Nanobody designs against a Hymenobacteraceae GAF domain

The starting design was a 118-residue nanobody that sat against a GAF domain-containing protein from Hymenobacteraceae, using all three CDRs and part of its framework. All structures and binding outcomes here were computed, not measured.

Target sequence: MGPKTDNLKMMRNEVSTSDDFSNELRDFKAALETSGVHGALRYLNKRTPHRYTGFYKYDGDTLRNLAIYDKYDPNVQKGEDAPMAATYCSLLQKQQALEIFDATEDVRVKGIVLTPVTSYCGVLVRDTNGFPFGSLCHFDMKRCQPRSTDFPLLQAAAEILYQHLHAV

Starting nanobody: QVQLVESGGGLVQAGGSLRLSCAASGSLDDINFMGWYRQAPGKERELVAAILLRNGKPYYADSVKGRFTISRDNAKNTVYLQMNSLKPEDTAVYYCAATPSPGVLSYWGQGTQVTVSS

Numbering runs sequentially along each chain, without an antibody scheme. CDR1 and CDR2 lay on target loops around Ala86, Leu114 and Pro116. CDR3 reached target Tyr52, Tyr56 and Phe139, while framework residues met the target's Glu80 to Pro83 loop. Each design mutated the incumbent, the best nanobody so far, and was compared with it.

Design 1. In CDR1, asparagine 32 and phenylalanine 33 were both changed to leucine. Predicted binding was greatly reduced. The original residues had rested on target Pro116 and Ala86, respectively. The variant could not be placed reliably, so its contacts offered no explanation.

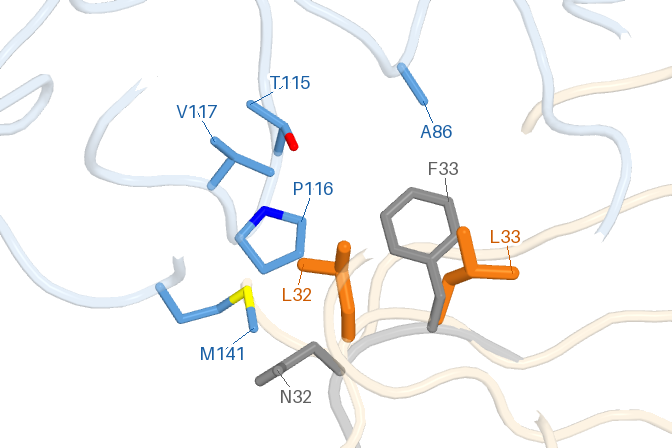
Asparagine 32 and phenylalanine 33 to leucine, overlaid on the earlier pose near target Ala86 and Pro116, with old side chains gray, new ones orange and target residues blue. Only one of the repeated predictions is pictured each time, with dashes for its possible hydrogen bonds; only those that persist from model to model count as bonds in the text.

Design 2. Mutating arginine 54 to asparagine, proline 100 to tyrosine and valine 104 to tyrosine reduced predicted binding. Tyr104 added target Ile68 to valine's partners but lacked its backbone hydrogen bond to target Glu80, which Gly103 took up. Tyr100 remained peripheral. The pose shifted, and although Asn54 reached target Leu114, the binder's Leu52 and Lys57 left it.

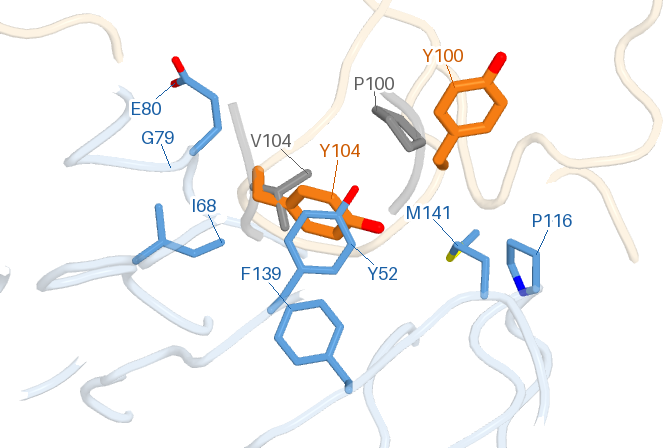
Valine 104 and proline 100 to tyrosine, with target Tyr52, Ile68, Glu80 and Phe139.

Design 3. Tyrosine 59 to isoleucine was paired with proline 100 to valine, and predicted binding was reduced. In CDR2, Tyr59 had covered target Pro83, Ala85 and Ala86 and hydrogen-bonded to the Leu114 backbone. Isoleucine, shorter and without a hydroxyl, only touched Leu114, a plausible cause of the decline. Position 100 stayed marginal.

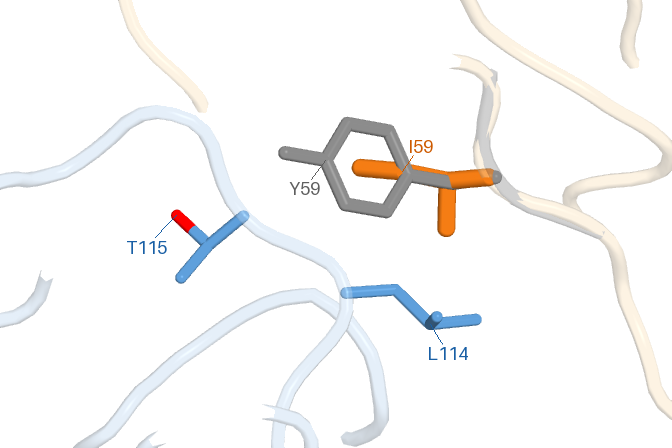
Tyrosine 59 to isoleucine near target Leu114 and Thr115, with the old binder overlaid on the new pose.

Design 4. CDR3 received threonine 99 to valine, serine 101 to proline and proline 102 to methionine. Predicted binding improved, and this became the incumbent. In a shifted pose, Pro101 added target Pro116 and Val117 to serine's contact with Met141. Where Pro102 had rested on target Pro116, Met102 reached among Tyr56, Leu63, Thr87, Cys89 and Phe139, its backbone hydrogen-bonding to Tyr56. Filling this largely hydrophobic pocket probably helped. Position 99 had no stable contact before or after.

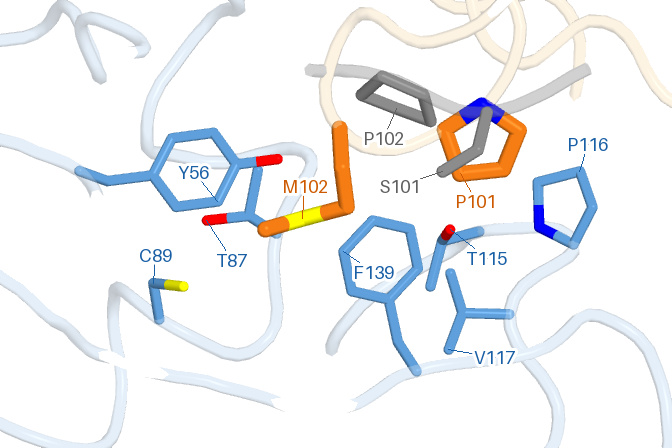
Proline 102 to methionine and serine 101 to proline, with target Tyr56, Cys89, Pro116 and Phe139.

Design 5. With arginine 54 to isoleucine, proline 101 to alanine and methionine 102 to proline, predicted binding was reduced. Ala101 only grazed the patch proline had covered, and Pro102 fell short of target Cys89 and Phe139. Ile54 kept target Leu114 but lost Thr115 and Pro116. The smaller side chains seemed to leave nonpolar surface unfilled.

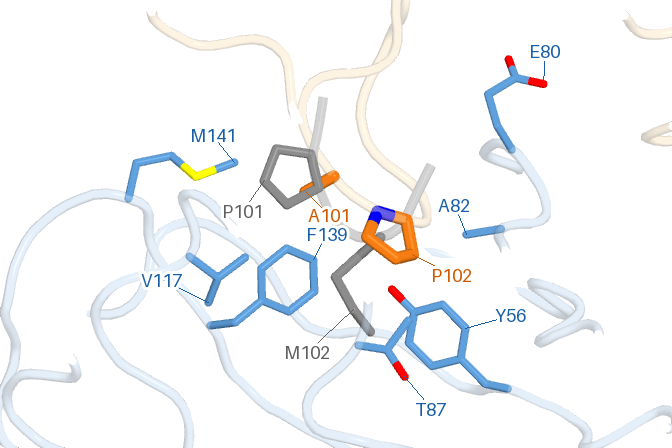
Methionine 102 to proline and proline 101 to alanine, with target Tyr56, Thr87, Val117 and Phe139.

Design 6. Tyrosine 59 and glycine 103 both became histidine. The reduction in predicted binding was large. His59 preserved tyrosine's contacts with target Asp61, Thr62 and Pro83. His103 touched target Glu80, Ala82 and Thr87 but lost glycine's backbone hydrogen bond to Glu80, while Met102 slipped from target Leu63 and Cys89. A side chain at 103 may have crowded the loop.

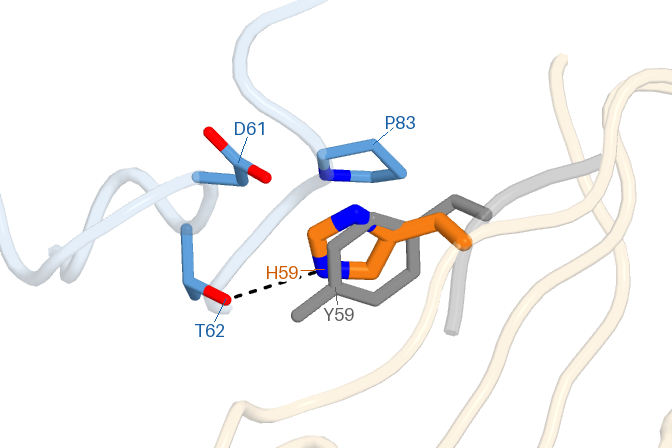
Tyrosine 59 to histidine, with target Asp61, Thr62 and Pro83.

Design 7. Changing alanine 50 to methionine and serine 106 to isoleucine reduced predicted binding. Met50 lost alanine's faint contact with target Pro83. Ile106 met target Glu80 more fully than serine had, but offered its charge no partner. Elsewhere, Asn32 lost its hydrogen bond to the target Ala86 backbone amid mixed changes that left the cause unclear.

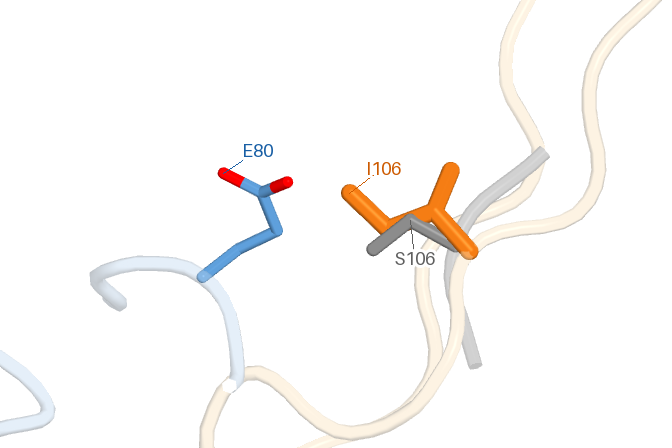
Serine 106 to isoleucine, with target Glu80.

Design 8. Asparagine 55 went to aspartate and leucine 105 to histidine. Predicted binding was improved, giving a new incumbent. Leu105 had only brushed target Arg51 and Asp70, whereas histidine hydrogen-bonded to Asp70 and lay against Tyr52, Asp73 and Val76. Its polar ring probably suited this partly acidic patch. Asp55 touched target Leu114 as asparagine had.

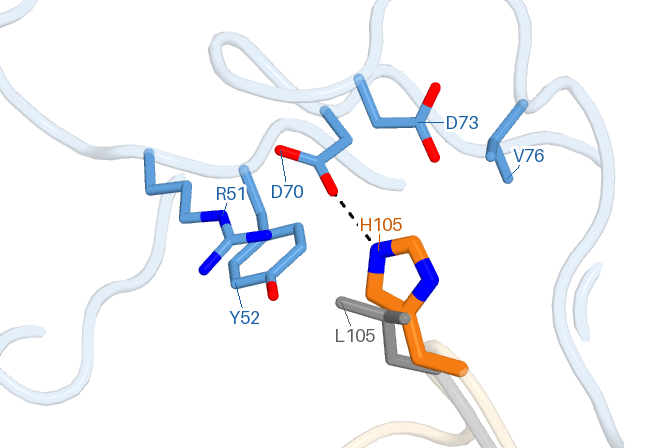
Leucine 105 to histidine, with target Arg51, Tyr52, Asp70, Asp73 and Val76.

Design 9. The mutations asparagine 32 to serine and leucine 52 to phenylalanine sharply reduced predicted binding. Asn32 had hydrogen-bonded to the target Ala86 backbone and contacted Thr115 and Pro116. Serine, apparently too short, made only glancing contacts. Phe52 added target Ala85 to leucine's Pro83 and Ala86, without rescuing the pair.

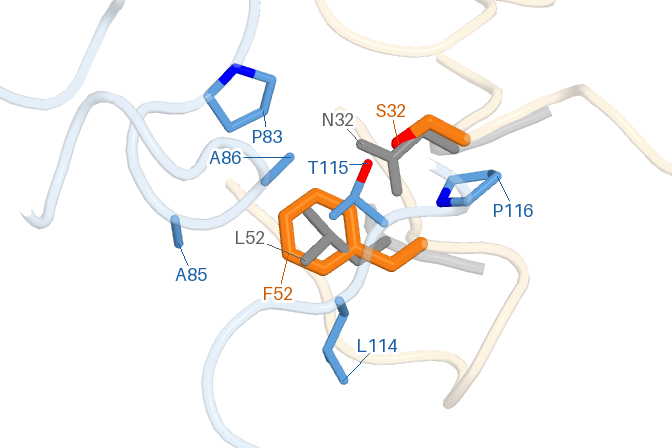
Leucine 52 to phenylalanine and asparagine 32 to serine, with target Pro83, Ala85, Ala86 and Pro116.

Design 10. Arginine 54 and serine 106 were each cut back to alanine. This improved predicted binding, and both were carried forward. Ala54 kept target Leu114 while giving up Pro116, and position 106 still skimmed target Glu80. Asn32 moved its hydrogen bond from the backbone of target Ala86 to that of Leu114. These small changes did not clearly explain the gain.

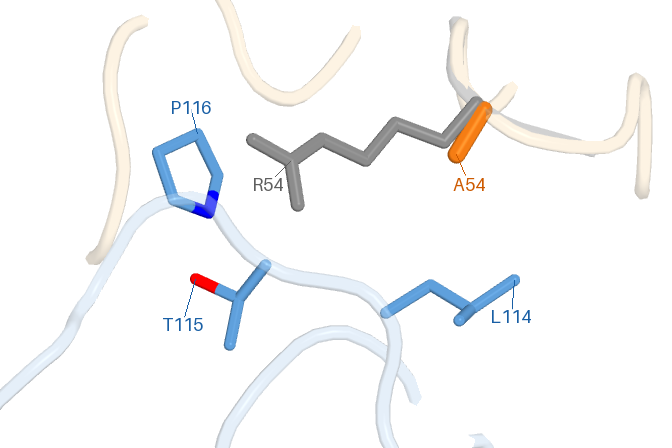
Arginine 54 to alanine, with target Leu114, Thr115 and Pro116.

Design 11. After phenylalanine 33 to glutamine, alanine 50 to valine and histidine 105 to arginine, predicted binding was reduced. Arg105 lost histidine's contact with target Tyr52 and hydrogen bond to Asp70, and sat near target Arg51, where like charges probably repelled. Gln33 kept target Pro83 but lost Ala82, while Val50 touched Pro83 more firmly than alanine had.

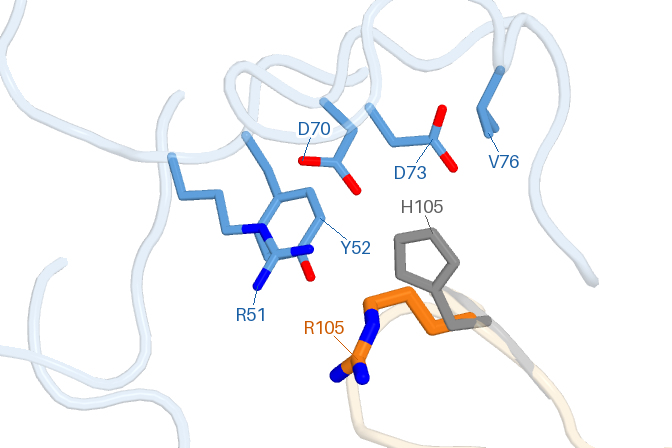
Histidine 105 to arginine, with target Arg51, Tyr52 and Asp70.

Design 12. Alanine 50 to phenylalanine was combined with valine 104 to alanine. Predicted binding was much reduced. Valine had fitted against target Tyr52, Ile68 and Phe139, but alanine reached only Tyr52, probably leaving a hydrophobic gap. Phe50 settled on target Pro83, and framework Arg45 lost its salt bridge to target Glu80.

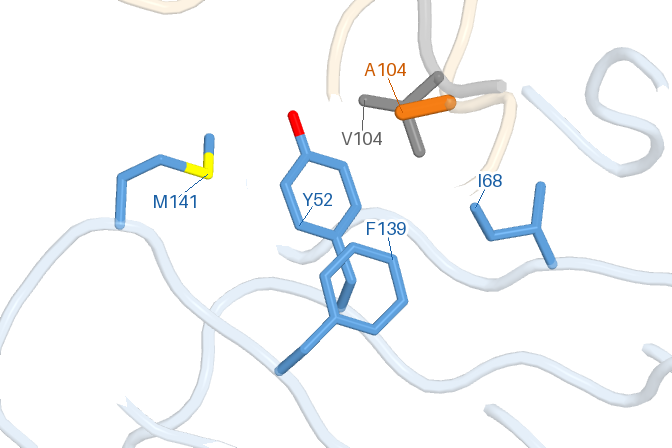
Valine 104 to alanine, with target Tyr52, Ile68 and Phe139.

Design 13. Asparagine 32 to tyrosine and glycine 103 to methionine together reduced predicted binding severely. Tyr32 traded asparagine's hydrogen bond to the target Leu114 backbone for bonds to the Ala86 and Thr115 backbones. Met103 kept the backbone bond to target Glu80 and added contact with Ala82. The richer contacts did not explain the loss, though the added bulk may have strained the fit.

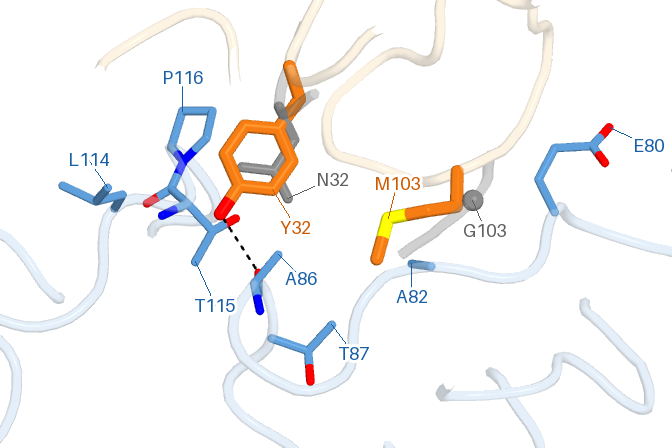
Asparagine 32 to tyrosine and glycine 103 to methionine, with target Glu80, Ala82, Ala86 and Thr115.

Design 14. This design carried leucine 52 to tyrosine, methionine 102 to tyrosine and alanine 106 to valine. Predicted binding was strongly reduced. Tyr102 kept methionine's partners, added target Leu63, Cys89, Val117 and Tyr120, and hydrogen-bonded to the Tyr88 backbone. The binder's Tyr52 stayed on target Ala86, and Val106 closed on target Glu80. However, Asn32 lost its hydrogen bond and Lys65 its salt bridge to target Asp61, so filling the pocket further may have disturbed distant contacts.

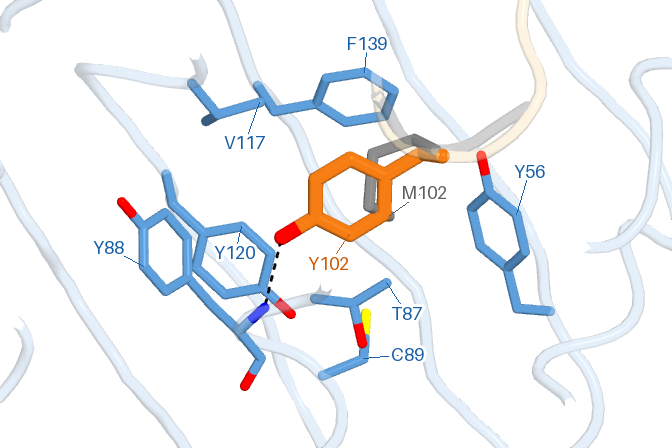
Methionine 102 to tyrosine, with target Tyr56, Tyr88, Cys89, Tyr120 and Phe139.

Design 15. Asparagine 32 became isoleucine, proline 101 methionine, and methionine 102 leucine. A large reduction in predicted binding followed. Ile32 touched target Ala86 and Thr115, but its nonpolar side chain could not replace asparagine's hydrogen bond. Met101 exchanged target Pro116 for Phe139, which Val104 lost. Leu102 kept its backbone bond to target Tyr56 but no longer lay against it. Any of these could have contributed.

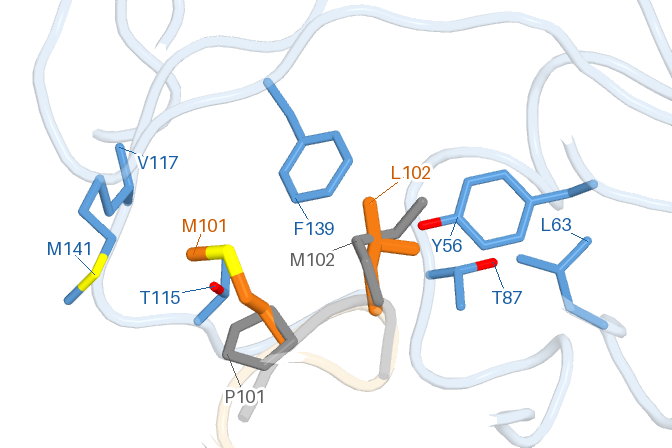
Methionine 102 to leucine and proline 101 to methionine, with target Tyr56, Thr87, Val117 and Phe139.

Design 10 was the best overall, with a confidently modelled interface and predicted binding greatly improved over the start. It carried Ala54, Asp55, Val99, Pro101, Met102, His105 and Ala106.

Final nanobody: QVQLVESGGGLVQAGGSLRLSCAASGSLDDINFMGWYRQAPGKERELVAAILLADGKPYYADSVKGRFTISRDNAKNTVYLQMNSLKPEDTAVYYCAAVPPMGVHAYWGQGTQVTVSS

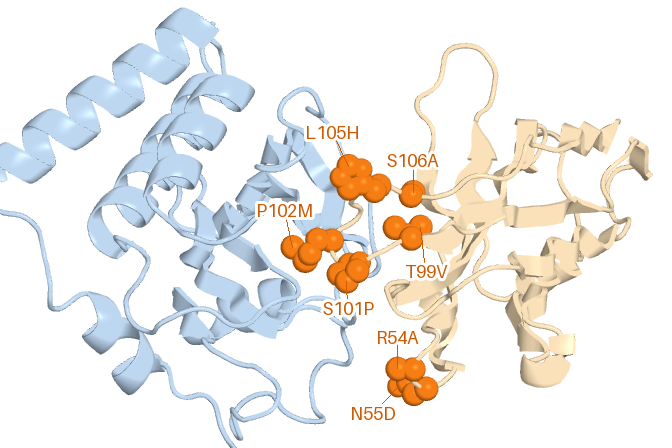
The final complex, with the target pale blue, the binder pale orange and side chains differing from the start as orange spheres.

No mutation was tested alone, so the preferences by position are inferences. The predictions favored an interface carried by CDR3: proline at 101 over target Pro116, Val117 and Met141; flexible, hydrophobic methionine at 102 against target Tyr56, Thr87 and Phe139; glycine at 103, its backbone bonded to target Glu80; a medium-sized hydrophobe, valine, at 104 against target Tyr52, Ile68 and Phe139; and histidine at 105 bonded to target Asp70.

Around this core, they favored keeping Asn32 for its hydrogen bond to the target backbone, Phe33 and Tyr59 on target Pro83, and small residues at 50, 54 and 106. Framework Arg45 and Lys65 supplied salt bridges to target Glu80 and Asp61. The predictions argued against replacing Asn32 or Gly103, putting aromatic rings at 52, or placing a positive charge beside target Arg51. Extra contacts from bulkier side chains did not by themselves mean better predicted binding.